The starting design is a 71-residue minibinder of three helices, modelled against the ribonuclease VapC from Pseudomonadota.

Target sequence: MTILVDASALVAIMTLEQDCDALIDALDQHERKLYCATGAWEAVRAVARIRLVDIVEAGQAIHRWFEDLGFQLVPIGEAEERLAIEAHRLYGKGTGHPARLNMGDCFAYACAKANNARLLYKGDDFSYTDLA

Starting sequence: NEHYRRLYTEWERLLDELVREYERVAGKDGKAARRTAIKLLALMANFEQVALSLGADRILRAIAAVRREVQ

Co-folded model of the target and the binder:
Amino acid sequence: MTILVDASALVAIMTLEQDCDALIDALDQHERKLYCATGAWEAVRAVARIRLVDIVEAGQAIHRWFEDLGFQLVPIGEAEERLAIEAHRLYGKGTGHPARLNMGDCFAYACAKANNARLLYKGDDFSYTDLA
Amino acid sequence: NEHYRRLYTEWERLLDELVREYERVAGKDGKAARRTAIKLLALMANFEQVALSLGADRILRAIAAVRREVQ
């Protein structure tokens, strides 16, 4: 089974939020753990802000954790662009849809679809999509 | 230095809590042990530089042990 981590779940785990146990258990149930560059970028920025550390240091911390847990980076190419455009059409912010996916969400959606992966997330946005 | 003092205090509290939890579940509940190890790696990744700058030998050994657990 394959799972892709969205920035929302990654931040919750890296900052040890109260509710991170279920997210960690879900990751541990999957043989293949994926991330995409936009999700990593968003998480690095959020962790740097929350922990009051340099953005390069936050990036190194997150990538060390990815390495320790065997995460694989998946590409954002032409297929993912098409899927992200479709995600925005269906669920994007400004469309009126309750999911209100932003740019990063659309690429997380696209990368999960392109790799036939489940999406690990926190919050309600993706719960209104077909990846819920 | 007030920044480092706050980070060190919070980090030490969380580290102690997670190490005690790991010791409680290791050998008894494999799922809980892995979950706690994954948390420890997240904590150590965020604060490894502070620990290394303080020369805390116990902390360096803990990092090495936890990495073996999840790999």
């Amino acid at each position: 089974m394959t799972i892709l981590v969205d920035a929302s779940a990654l931040v919750a785990i890296m900052t040890l939020e109260q509710d991170c146990d279920a997210l960690i258990d879900a990751l541990d149930q999957h043989e293949r753990k994926l991330y995409c560059a936009t999700g990593a970028w968003e998480a690095v920025r959020a962790v740097a802000r929350i922990r009051l550390v340099d953005i390069v240091e936050a990036g190194q911390a997150i990538h060390r954790w990815f390495e320790d847990l065997g995460f694989q980076l998946v590409p954002i190419g032409e297929a993912e662009e098409r899927l992200a455009i479709e995600a925005h059409r269906l669920y994007g912010k400004g469309t009126g849809h309750p999911a209100r996916l932003n740019m990063g969400d659309c690429f997380a959606y696209a990368c999960a679809k392109a790799n036939n992966a489940r999406l690990l997330y926190k919050g309600d946005d993706f719960s209104y999509t077909d990846l819920a | 230095n007030e920044h480092y003092r706050r980070l060190y205090t919070e980090w030490e509290r969380l580290l102690d809590e997670l190490v005690r939890e790991y010791e409680r579940v290791a050998g008894k509940d494999g799922k809980a042990a892995r979950r706690t190890a994954i948390k420890l790696l997240a904590l150590m990744a965020n604060f490894e530089q502070v620990a290394l700058s303080l020369g805390a030998d116990r902390i360096l050994r803990a990092i090495a042990a936890v990495r073996r657990e999840v790999q």

All structures and binding outcomes described here come from computation, and none has been measured.

Helix 2 supplies most of the interface. Its R34, R35 and K39 form salt bridges with target D28, D25 and D21, respectively, while its I38 rests against target I24, W65 and L69. Further along, binder N46 hydrogen-bonds to the backbone of target M14, and binder E48 pairs with target R64. Helix 1 reaches target L52, and helix 3 lies by target D68. Each design modifies the parent sequence, meaning the best one so far.

## Design 1: H3W and L7D

Together, H3W and L7D in helix 1 leave predicted binding about the same. Tryptophan gives up histidine's hydrogen bond to the backbone of target L52 but spreads across target R51, L52 and V53, perhaps an even trade. Aspartate loses leucine's glancing contact with target R51. Neither replacement is kept.

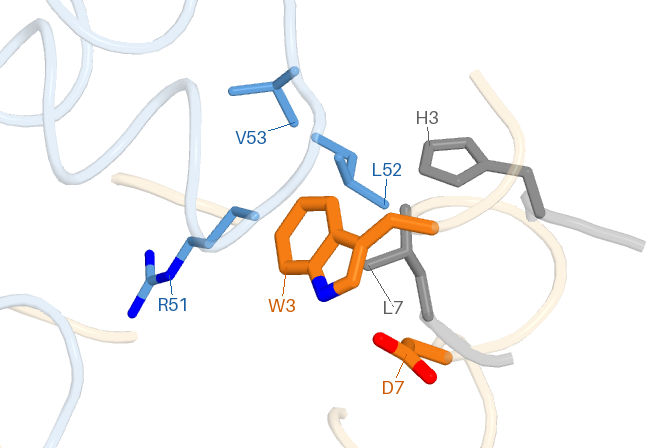
H3W and L7D beside target R51, L52 and V53, with old side chains in gray, new ones in orange and target residues in blue. Each close-up shows one of several predicted models, with close polar atoms joined by dashes; a bond that most other predictions lack is treated as absent in the text.

## Design 2: H3E and E10A

Pairing H3E with E10A brings no clear predicted change, and the parent sequence stands. Position 3 loses its hold on target L52, while position 10, also in helix 1, has no lasting contact in either form. The histidine's interactions appear dispensable here.

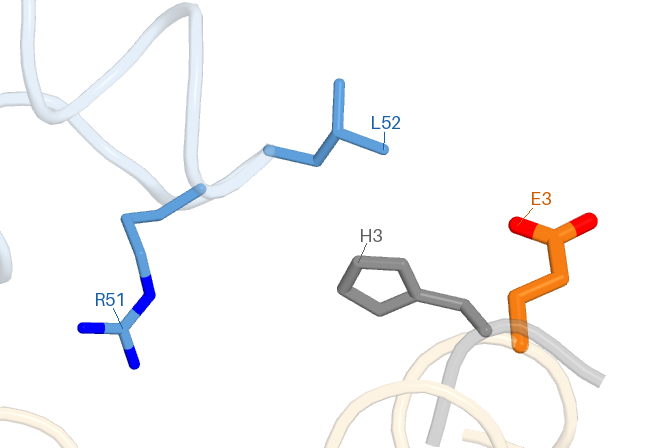
H3E near target R51 and L52.

## Design 3: E48M

The helix 2 replacement E48M is predicted to be roughly neutral and is not retained. Uncharged methionine cannot keep the salt bridge to target R64, although a new hydrogen bond from binder Y4 to target E57 may compensate.

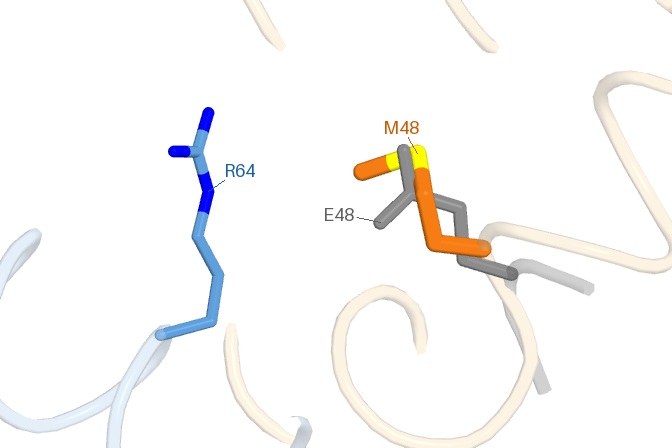
E48M beside target R64.

## Design 4: K39L and N46V

Combining K39L and N46V in helix 2 is predicted to impair binding greatly. Leucine still touches target L16 and I24 and adds C20, but loses the salt bridge to target D21. Valine exchanges the hydrogen bond to the backbone of target M14 for contact with target R51. Either lost polar interaction could be responsible.

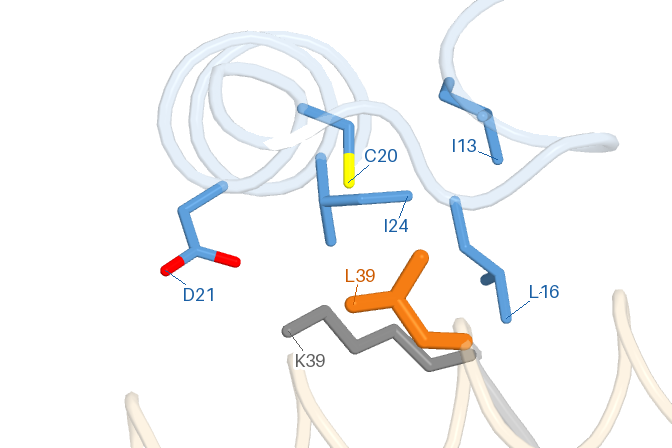
K39L among target I13, L16, C20, D21 and I24.

## Design 5: K39N and E48W

A large predicted loss follows K39N with E48W. The binder cannot be placed reliably, so its new contacts are unknown. Removing the charged partners of target D21 and R64 together plausibly loosens helix 2, but the two effects cannot be separated.

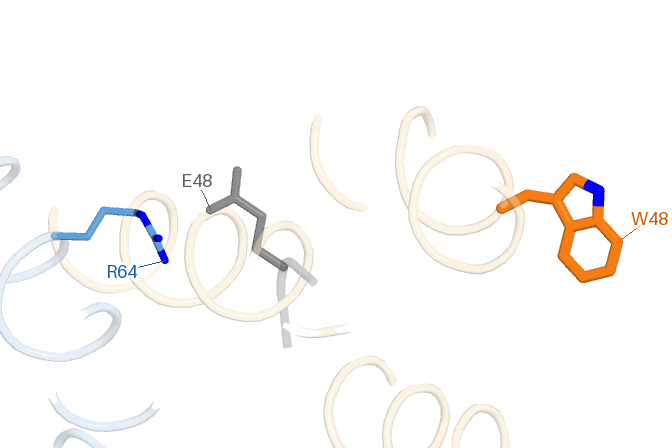
E48W near target R64, with the variant laid onto the pose of the parent sequence.

## Design 6: L14E

In helix 1, L14E is predicted to improve binding greatly. Leucine has no stable partner on the target, whereas glutamate forms a salt bridge with target R51. This charge pairing seems to outweigh the packing lost by binder L43, R67 and V70. The design becomes the parent sequence.

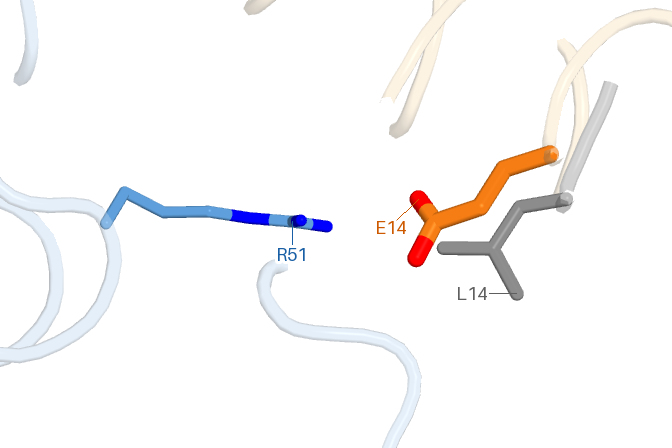
L14E beside target R51.

## Design 7: K39W

K39W produces a large predicted loss. Tryptophan keeps the contacts with target L16 and I24 and adds I13 and C20, but cannot form a salt bridge with target D21. Lysine probably suits this site because it offers both a hydrocarbon stem and a charged tip.

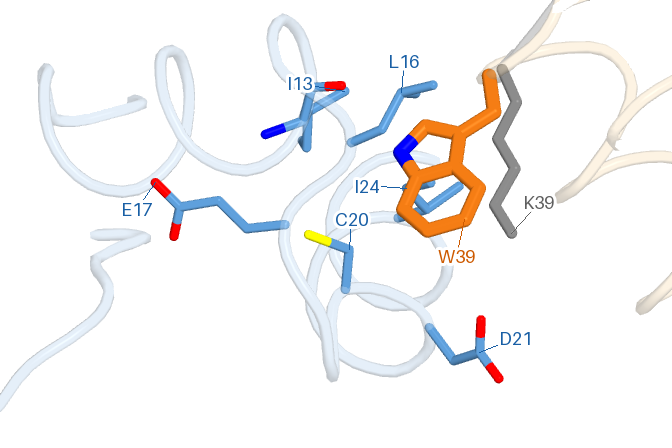
K39W among target I13, L16, E17, C20, D21 and I24.

## Design 8: W11Y

The helix 1 replacement W11Y is predicted to impair binding. Both rings lie against target R51, and binder L43 regains target L16, so the contacts do not explain the loss. The broader indole ring may cover the arginine better.

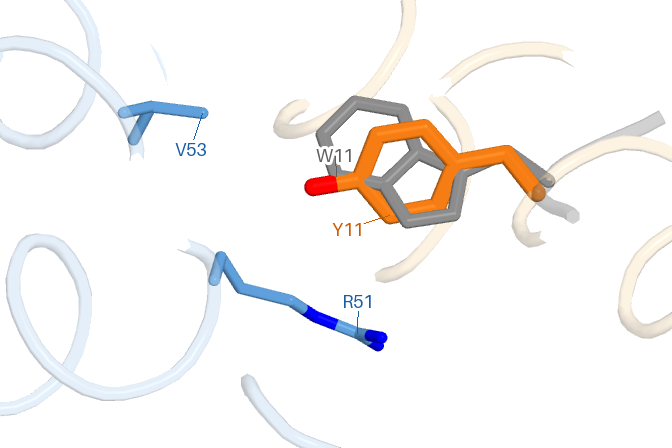
W11Y near target R51 and V53.

## Design 9: L43I

With L43I in helix 2 comes a predicted loss. Leucine only grazes target L16 and R51, and isoleucine sits more fully against target L16, so the cause may lie within the binder. Branching at the beta carbon is generally less favorable in a helix.

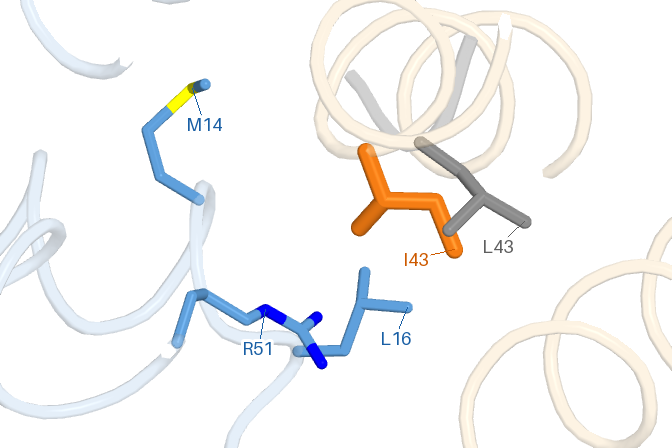
L43I beside target M14, L16 and R51.

## Design 10: R35Q and R67Q

R35Q and R67Q, in helices 2 and 3, are together predicted to impair binding severely. Salt bridges to target D25 and D68 give way to hydrogen bonds with target D68 and the backbone of target D21. Binder H3, K31 and I38 also lose contacts. Relieving the repulsion between binder R67 and target R64 apparently cannot offset these changes.

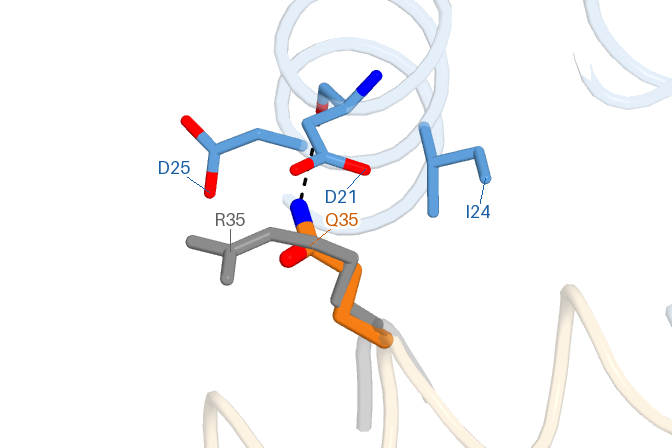
R35Q near target D21, I24 and D25.

## Design 11: L41H

Midway along helix 2, L41H gives a predicted loss. Leucine lies against target D68 and L69; histidine leaves L69, touches target R64 and W65, and hydrogen-bonds to D68. Binder I38 and A42 each lose an interaction with target W65, suggesting that the polar ring disturbs the neighboring fit.

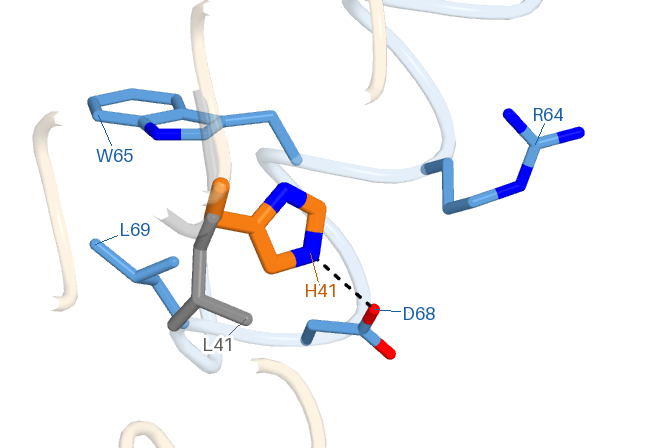
L41H among target R64, W65, D68 and L69.

## Design 12: L41Y and Q49F

The combination of L41Y and Q49F is predicted to impair binding greatly. Like histidine, tyrosine hydrogen-bonds to target D68 but leaves target L69, and binder I38 loses its backbone hydrogen bond to target W65. Further along helix 2, phenylalanine drops glutamine's contact with target Q60. Both replacements may contribute.

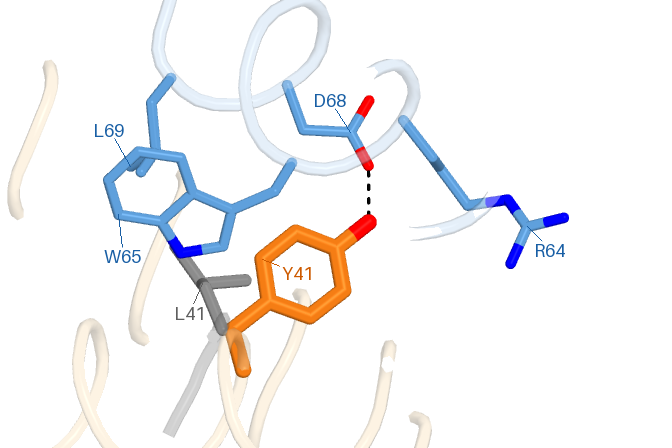
L41Y beside target R64, W65, D68 and L69.

## Design 13: L41I

L41I brings a large predicted loss. Isoleucine stays against target D68 but trades target L69 for W65. Every replacement at this position loses the L69 contact, which suggests that leucine's shape matters beyond its hydrophobicity.

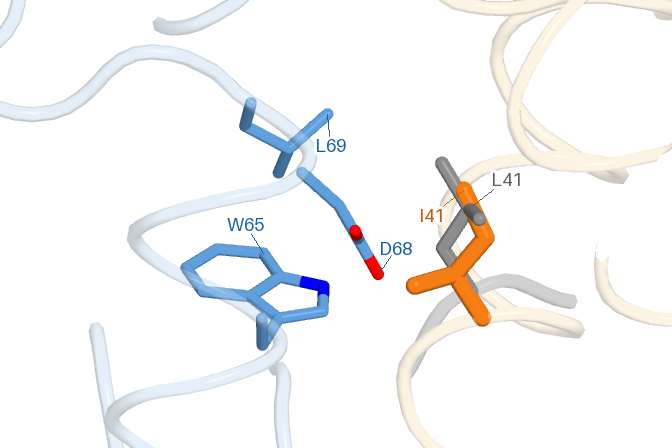
L41I near target W65, D68 and L69.

## Design 14: R35K

R35K is predicted to impair binding sharply. Lysine preserves both the salt bridge to target D25 and the packing against target D21 and I24, so local contacts offer no explanation. Binder H3 and K31 disengage from target L52 and D25, hinting that arginine helps set the binder's overall position.

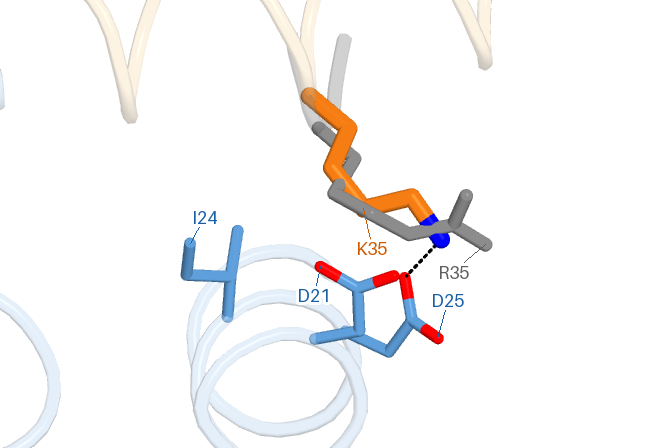
R35K beside target D21, I24 and D25.

## Design 15: R35N

For R35N, the predicted loss is large. Short, neutral asparagine hydrogen-bonds to target D25 but provides neither the salt bridge nor the packing against target D21 and I24. Binder H3 again leaves target L52, consistent with a need for arginine's reach and broad charged group.

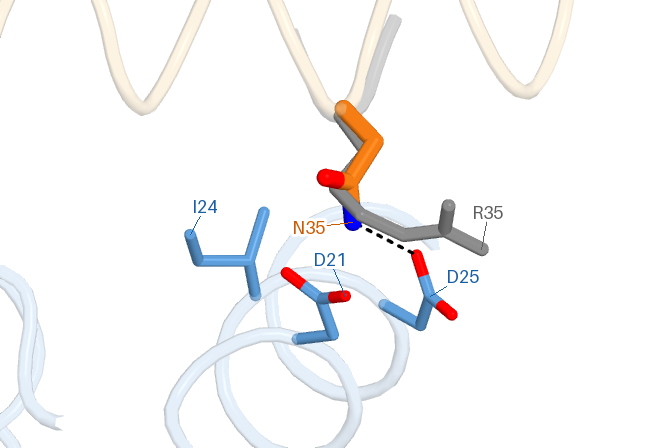
R35N with target D21, I24 and D25.

## Design 16: I59M and A62R

Together, I59M and A62R in helix 3 yield a large predicted gain. Neither position holds a target contact before or after, so the effect is probably indirect, perhaps through altered packing between the helices. Binder H3 gains a hydrogen bond to the backbone of target R51, while binder Y4 meets target V53 and hydrogen-bonds to the backbone of target D54. The salt bridge from binder E14 to target R51 disappears. Both replacements enter the parent sequence, their separate contributions unknown.

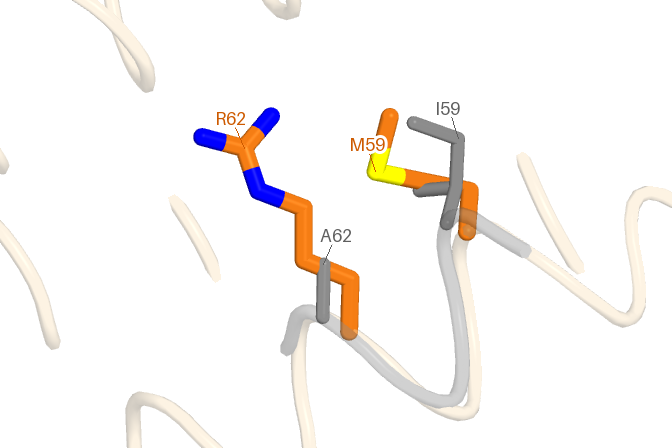
I59M and A62R, with no target residue near enough to be drawn.

## Design 17: I38V

Predicted binding is essentially unchanged by I38V, which is not kept. The smaller valine retains target I24 and W65 but loses target D28, L69 and the backbone hydrogen bond to W65. The remaining hydrophobic contact appears sufficient.

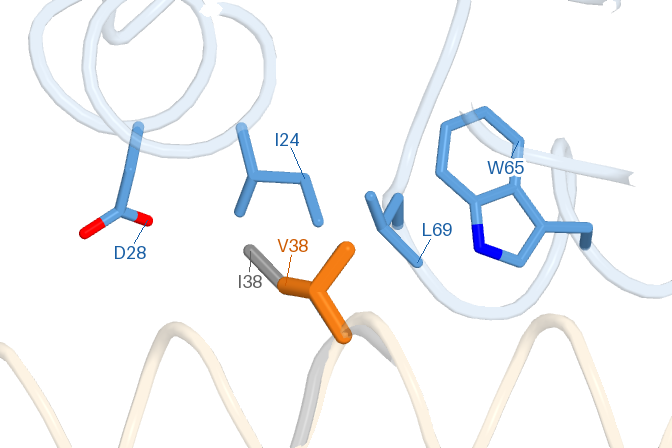
I38V among target I24, D28, W65 and L69.

## Design 18: H3M and Q49F

H3M with Q49F is predicted to impair binding. Methionine still touches target L52 but lacks the hydrogen bond to the backbone of target R51. Where glutamine lies against target E57, Q60 and A61, phenylalanine merely brushes E57 and A61. Binder Y4 also loses interactions with target D54 and E57. Polar side chains may suit this region better, though neither replacement is tested alone.

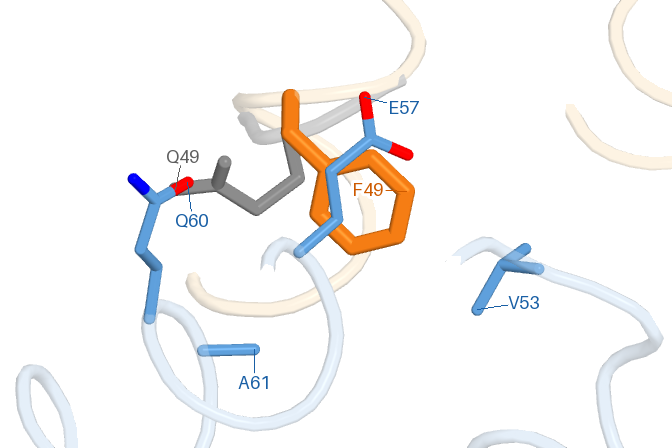
Q49F near target V53, E57, Q60 and A61.

## Design 19: E14K

The charge reversal E14K makes little difference to predicted binding and is not adopted. Both side chains only skim target L16. Because the parent sequence already lacks the salt bridge to target R51, the charge here probably matters less than in design 6.

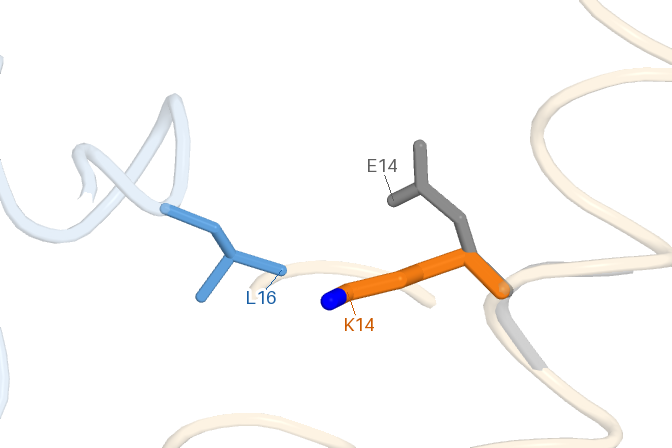
E14K beside target L16.

## The resulting design and the preferences of VapC

Design 16 is the best overall. It carries L14E, I59M and A62R, with a confidently modelled interface and a large predicted gain over the start.

Final sequence: NEHYRRLYTEWERELDELVREYERVAGKDGKAARRTAIKLLALMANFEQVALSLGADRMLRRIAAVRREVQ

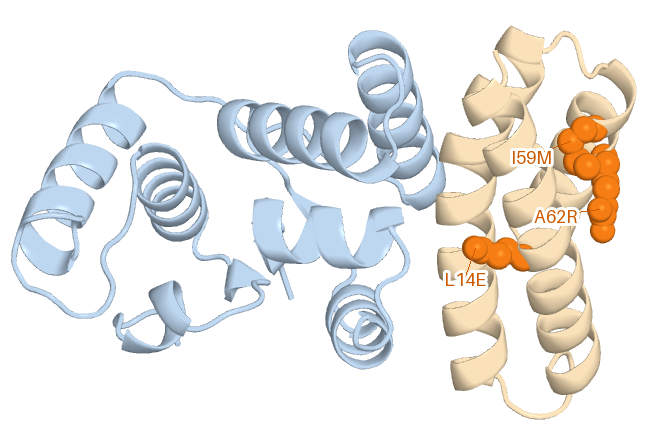
The whole final complex, with the target in pale blue, the binder in pale orange and side chains that differ from the start as orange spheres.

The predictions favor a helix 2 that meets the target's acidic D21, D25 and D28 with long, basic side chains, particularly arginine at binder position 35 and lysine at 39. Beside these, the hydrophobic surface of target I24, W65 and L69 is best served by leucine at binder position 41 and either isoleucine or valine at 38. Binder R34, N46, Q49 and R67 also line the interface, although their individual importance is not established.

Around this core, the predictions favor binder W11 against target R51, leucine at 43, and hydrogen bonds from binder H3 and Y4 to the target backbone at R51 and D54. Binder M59 and R62 help as a pair without direct contact, and glutamate at 14 appears useful when it reaches target R51. The changes to avoid are trading the charge at 39 for hydrophobic bulk, shortening the arginine at 35 even to lysine, and placing a ring or a beta-branched side chain at 41.